Designing a minibinder against an anti-anti-sigma factor from Rhodocyclales

The starting design is a 74-residue helical minibinder that lays its first and third helices against a mostly helical surface of the target, an anti-anti-sigma factor from Rhodocyclales. Every structure and outcome described here comes from a computational prediction of the interface, and none from a laboratory measurement.

Target sequence: MNESARSSRDITVSGELTIYTASEWRDRLIGEMAGTDDLRLQLAEVAEIDSAGLQLLLAAKRQASGEGRQLELANPSAAVRGLFDLLRLDAQLTTDALDQESESGQ

Starting binder sequence: SESLYEQQGKITFKILKQKLKKKGVKKFNITEETAIEKYKKAELDAKDPNERFDKFLKTAQELEKEVLKEIEKQ

On binder helix 1, K14, I15 and Q18 cover a hydrophobic patch formed by target L83, L86 and L87, while Q8 rests against target Q55. On helix 3, F53 meets target R26 and L56, F56 meets Q55, L57 lies over I19, A22 and S23, and Q61 touches I19. Binder E64 hydrogen bonds to target S51, close to the like charge of D50.

Each round applies one or two replacements to the template, meaning the best design so far, and is judged against it. Replacements always refer to binder residues.

The first round tries N50Q on helix 3, where the asparagine only grazes target R26. The replacement is predicted to be tolerated, with no real change, and the template stays. The longer glutamine settles against R26, but this contact seems to add little.

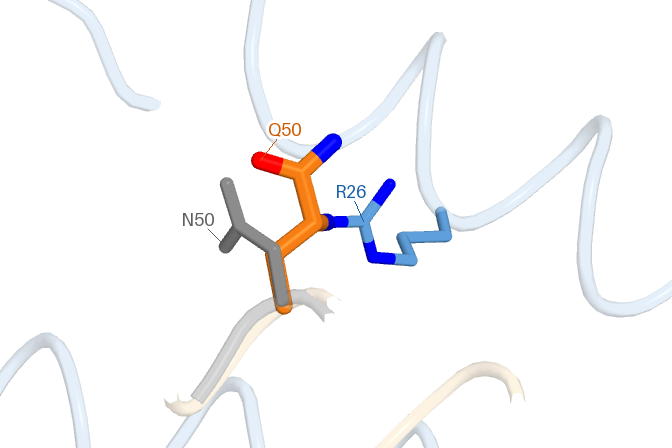
Close-up of N50Q by target R26, with the old binder laid onto the new pose, the old side chain gray, the new one orange and target residues blue. Throughout, dashed lines are the polar contacts of just the one model drawn; the text counts only contacts that most of the models share.

Q7E alters a helix 1 glutamine that has only a faint contact with target R62. The prediction is neutral, so Q7 remains. The glutamate forms a salt bridge with R62 and the binder shifts on the target. An exposed ion pair may recover little more than it costs to strip water from the two charges.

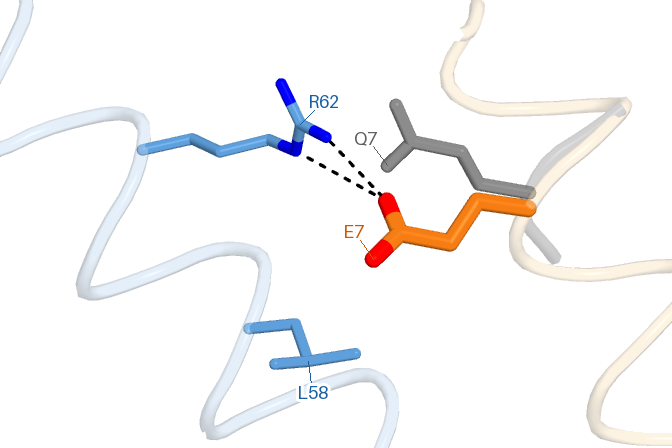
Close-up of Q7E with target L58 and R62.

F56M replaces the helix 3 aromatic ring that lies against target Q55. This is predicted to be advantageous and becomes the template. The methionine itself only brushes target A59 and R62, but the binder repositions. Binder T12 gains a hydrogen bond to target Q55, E43 a salt bridge to R62, and N50 a hydrogen bond to Q63, while L57 leaves S23. The benefit probably comes from a slimmer, more flexible side chain letting the surrounding residues seat themselves.

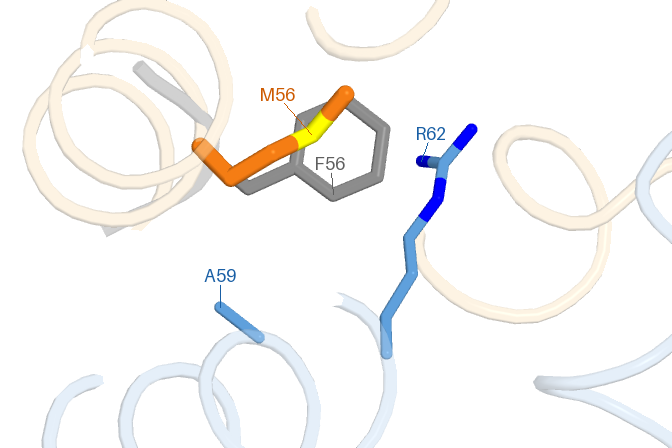
Close-up of F56M with target A59 and R62, the old binder laid onto the new pose.

The next round combines E2L+E43D. E2 sits in a loop with no lasting contact to the target, and E43, on helix 2, holds the salt bridge to target R62. Together they are predicted to be damaging and are dropped. Neither new residue engages the target. Aspartate keeps the charge but is one carbon shorter, so lost reach to R62 is a plausible cause, although the pairing leaves a role for E2L open.

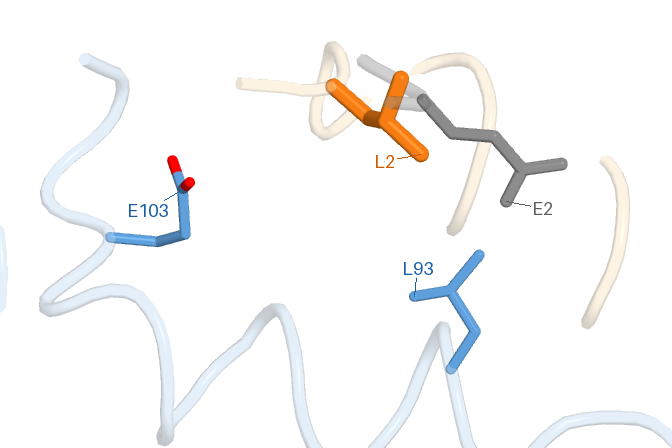
Close-up of E2L with target L93 and E103.

In Q61M, the outgoing helix 3 glutamine touches target I19 and hydrogen bonds to its backbone and to S23. The replacement is predicted to be advantageous, and it is carried forward. Methionine gives up those bonds and keeps the contact with I19. Binder E64 gains a hydrogen bond to the backbone of target S51, while N50 and D54 lose contacts with R26. A nonpolar side chain may simply suit the isoleucine better than an amide does.

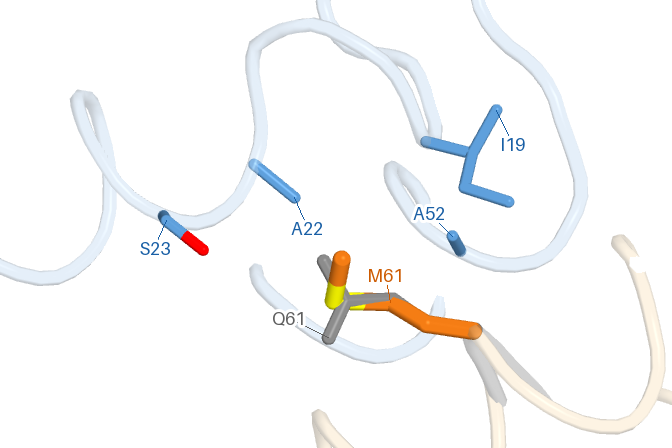
Close-up of Q61M with target I19, A22, S23 and A52.

E64Q removes a charge from helix 3, where the glutamate lies against target I19 and D50 and hydrogen bonds to the side chain and backbone of S51. The predicted effect is negligible, and E64 stays. Glutamine bonds instead to D50 and the backbone of A52, and binder A60 loses touch with A52. Relief of the repulsion from D50 may be offset by losing the bonds to S51.

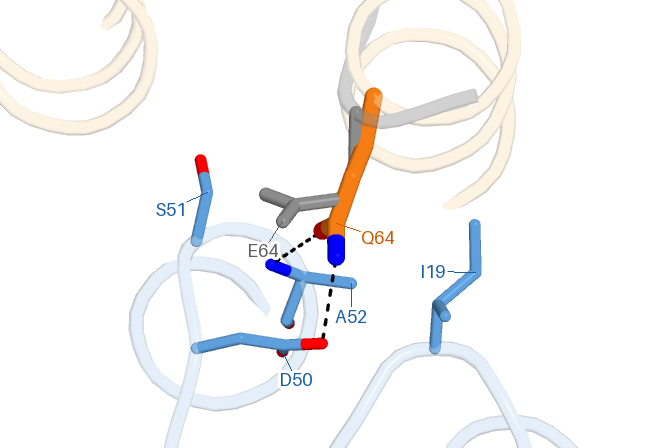
Close-up of E64Q with target I19, D50, S51 and A52.

K19L+L57V changes a helix 1 lysine that skims target D50 and a helix 3 leucine resting on target A22, R26 and L56. The pair is predicted to be tolerated, without displacing the template. Binder L19 makes no persistent contact, whereas V57 keeps the leucine's partners. Nearby contacts rearrange, with binder M61 reaching target A22 and E64 trading a bond to S51 for one to the backbone of A52. A smaller hydrophobic residue appears sufficient at 57, at least in this combination.

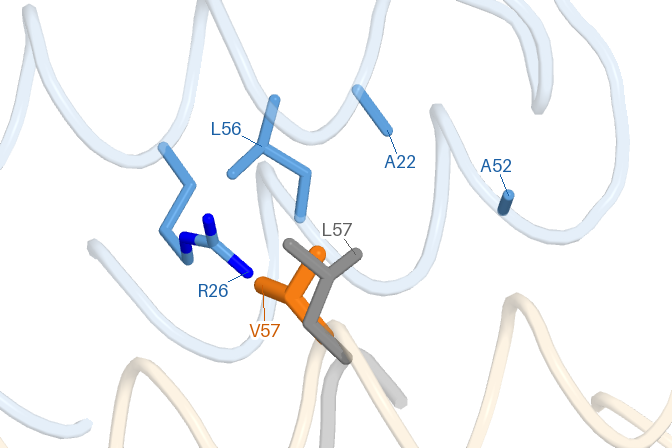
Close-up of L57V with target A22, R26, A52 and L56.

I15V shortens the helix 1 side chain that sits against target S51, L83 and L87. The prediction hardly moves, and I15 is retained. Valine reaches the same residues, though binder I11 loses contact with target L87. Keeping a branched, nonpolar side chain probably preserves what this patch needs.

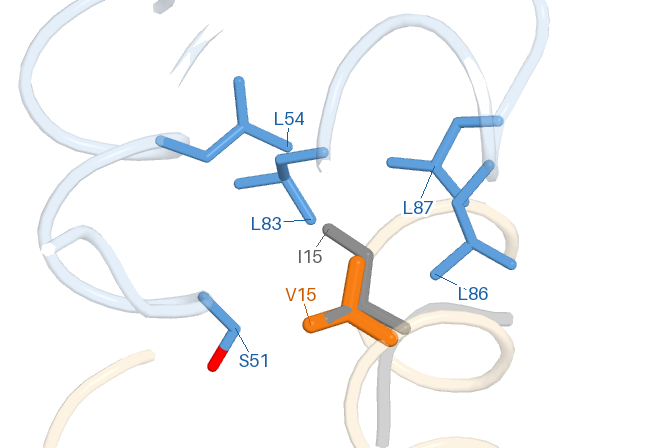
Close-up of I15V with target S51, L83, L86 and L87.

Q7H returns to a glutamine that, in the current template, has no stable partner on the target. Histidine is predicted to be tolerated and is not adopted. It finds no partner either, which fits the unchanged outcome.

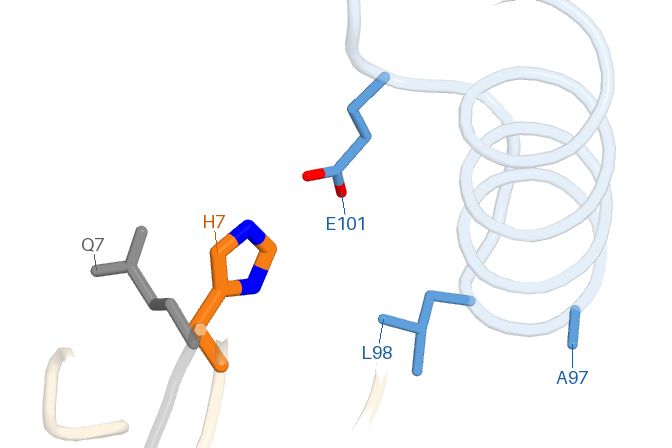
Close-up of Q7H with target A97, L98 and E101.

With N50T, the residue replaced is an asparagine that now hydrogen bonds to target Q63. This round is predicted to be neutral, leaving the template as it is. Threonine loses the bond and sits only loosely by R26, I30 and Q63, suggesting that the bond contributes little.

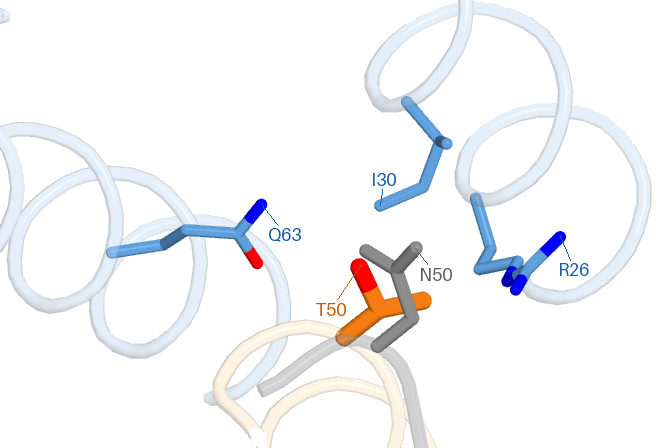
Close-up of N50T with target R26, I30 and Q63.

L4V+Q18N trims residues at both ends of the helix 1 contact surface, where L4 leans on target R62 and Q18 on target L86. The combination is predicted to be advantageous, and both replacements enter the template. Each shorter residue keeps its partner, and binder Q7 gains contact with target D96. Less bulk may let the helix settle more comfortably, but the contacts give no clear explanation, and neither replacement can be credited alone.

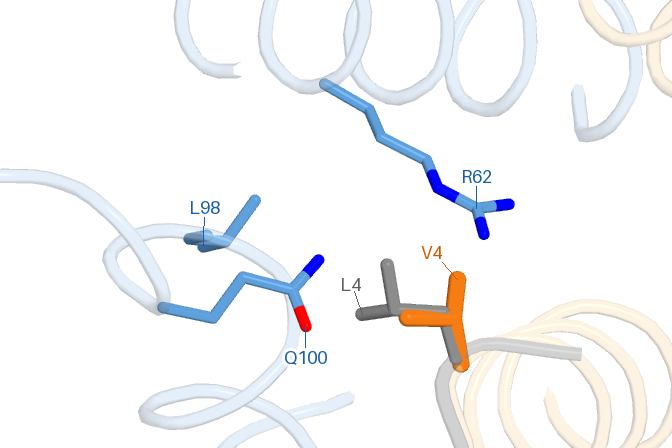
Close-up of L4V with target R62, L98 and Q100.

Q8L replaces a helix 1 glutamine that lies along target Q55 and hydrogen bonds to it through both side chain and backbone. Leucine is predicted to be tolerated, with no gain, so Q8 stays. The backbone bond survives and the side chain now touches L58 as well as Q55, while binder Q7 loses target D96 and K65 loses I19. The added nonpolar contact may make up for what is lost.

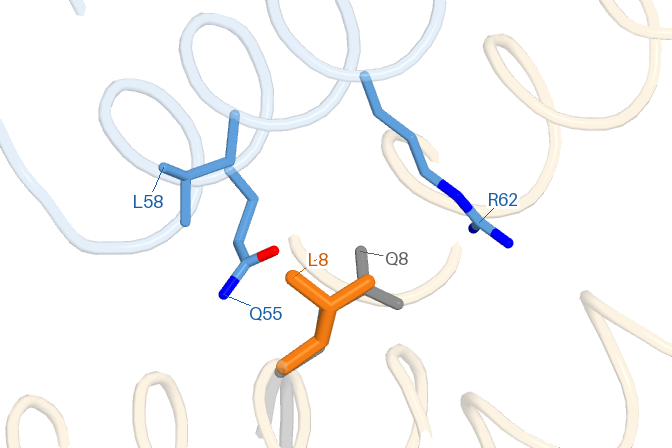
Close-up of Q8L with target Q55, L58 and R62.

In Q7D+R52Q, the old Q7 touches target D96 and hydrogen bonds to the backbone of A97, and the old R52, on helix 3, lies against the like-charged target R62. The predicted result is damaging, and the pair is discarded. Both new residues lose hold of the target. The E43 salt bridge to R62 also goes, as do the Q8 backbone bond and the Y39 contact with target Q55. Aspartate may be unwelcome near D96, or R52 may support its neighbors despite its charge; this round cannot separate the two.

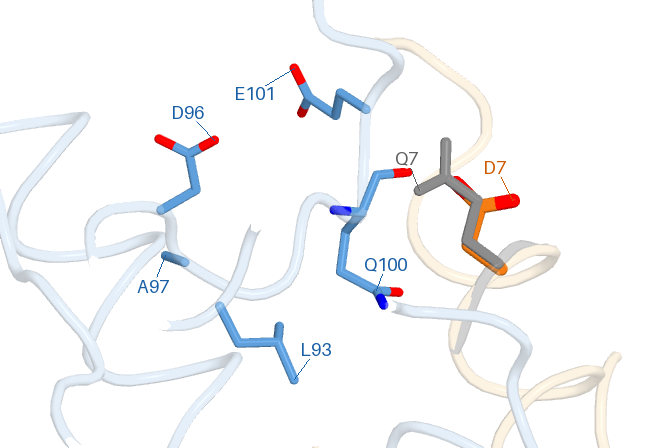
Close-up of Q7D with target L93, D96, A97, Q100 and E101.

Q7R puts a positive charge in place of the same glutamine, which meets target D96 and A97. It is predicted to be tolerated but is not carried forward. Arginine lies against target L93 and forms no salt bridge with D96, while binder L57 loses contact with A22. The contacts that Q7 makes seem to be exchangeable.

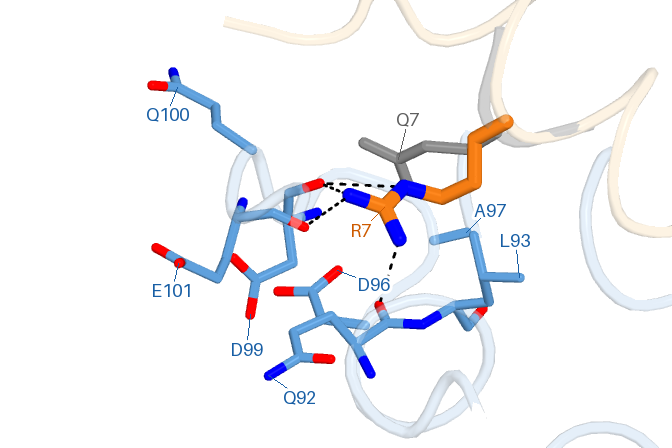
Close-up of Q7R with target L93, D96, A97 and E101.

I15R+L68E swaps nonpolar residues for charged ones. I15 lies against target S51, L83 and L87, and L68, on helix 3, lightly touches target I19 and Y20. The pair is predicted to be severely damaging, and the template is kept. R15 retains the old partners, reaches D50 and hydrogen bonds to S51, and E68 bonds to Y20. However, binder Q8 loses its backbone bond and close fit to target Q55, and Q7 leaves D96. Burying a charge against leucines is a likely cause, since valine is accepted there, though L68E may contribute. New hydrogen bonds need not mean a better interface.

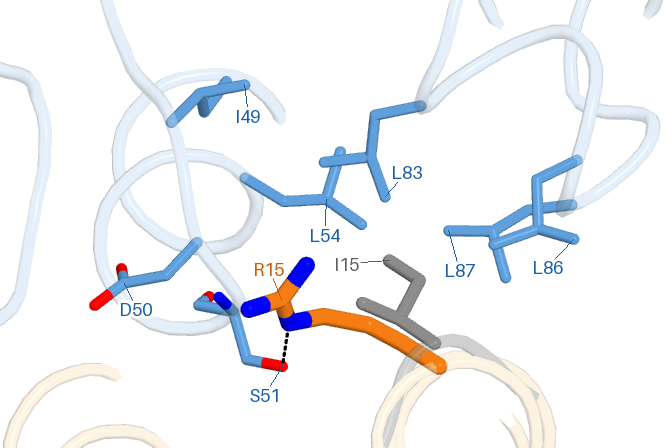
Close-up of I15R with target D50, S51, L83, L86 and L87.

E43Y replaces the helix 2 glutamate that pairs with target R62. Tyrosine is predicted to be damaging and is set aside. It makes no lasting contact, and binder Q8 loses its hydrogen bonds to target Q55. New contacts from binder K14 to target L93 and from P49 to Q63 evidently do not compensate. As a lone replacement, this supports the inference from E2L+E43D that the salt bridge helps hold the binder in place.

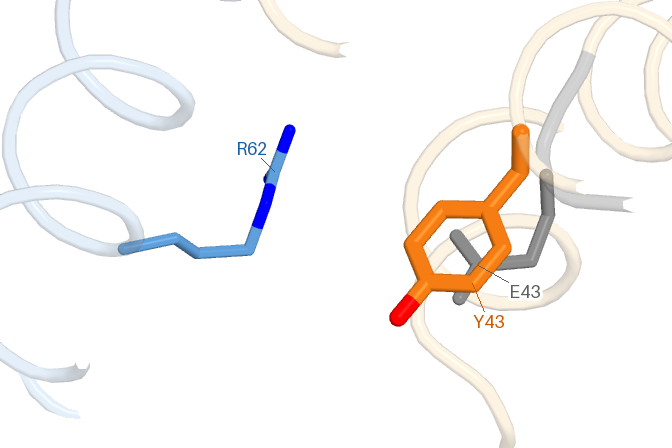
Close-up of E43Y with target R62.

Q8Y puts an aromatic ring in place of the glutamine hydrogen bonded to target Q55. The replacement is predicted to be neutral, and the template is unchanged. Tyrosine lies against Q55 and L58 and bonds to the backbone of L58, while binder Q7 loses target D96 and A60 loses A52. As with leucine, contact with L58 may balance the lost bonding to Q55.

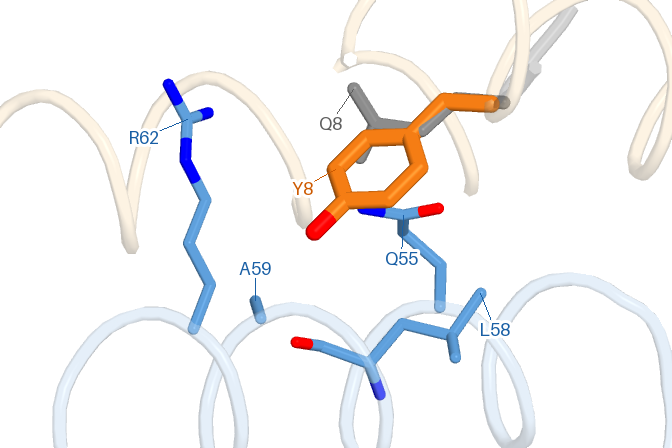
Close-up of Q8Y with target Q55, L58, A59 and R62.

The best design overall carries L4V+Q18N+F56M+Q61M. It is predicted to be far better than the start, and its interface is modelled with confidence.

Final binder sequence: SESVYEQQGKITFKILKNKLKKKGVKKFNITEETAIEKYKKAELDAKDPNERFDKMLKTAMELEKEVLKEIEKQ

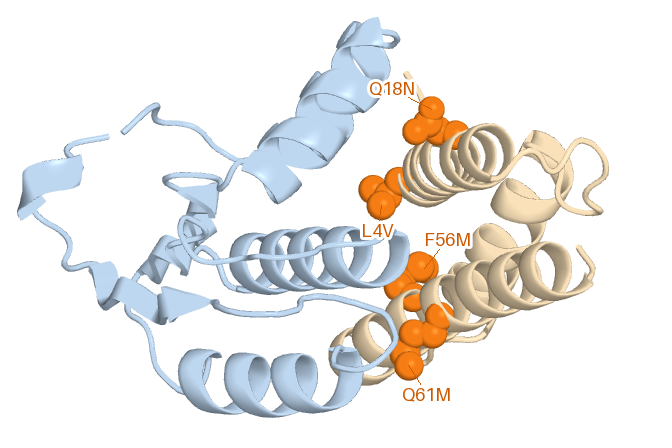
The whole final complex, with the target pale blue, the binder pale orange and the side chains that differ from the start as orange spheres.

For this target, the predictions favor two nonpolar contact areas with polar links between them. On binder helix 1, I11 and I15 cover the region around target L83, L87 and L93, with K14 and N18 beside L86. Position 15 suits isoleucine or valine. On helix 3, F53 spans target R26, I30, L56, A59, A60 and Q63, although its importance is untested. A branched hydrophobic residue fits at 57, and methionine is favored over glutamine at 61, against target I19, and over phenylalanine at 56. The shorter V4 and N18 are favored as a pair.

Among the polar links, glutamate at binder position 43 has the best support, apparently because it has both the charge and the length to pair with target R62. Binder Q8, T12 and Y39 gather around target Q55, though position 8 also accepts leucine or tyrosine. Positions 7, 50 and 64 allow some variation without gain.

The predictions argue against losing the salt bridge to target R62 and against charging binder positions 15 and 68 together, with the leucine patch the likelier source of trouble. They also give no reason to remove like-charge neighbors automatically: E64Q gains nothing, and R52Q appears only in a pair predicted to be damaging.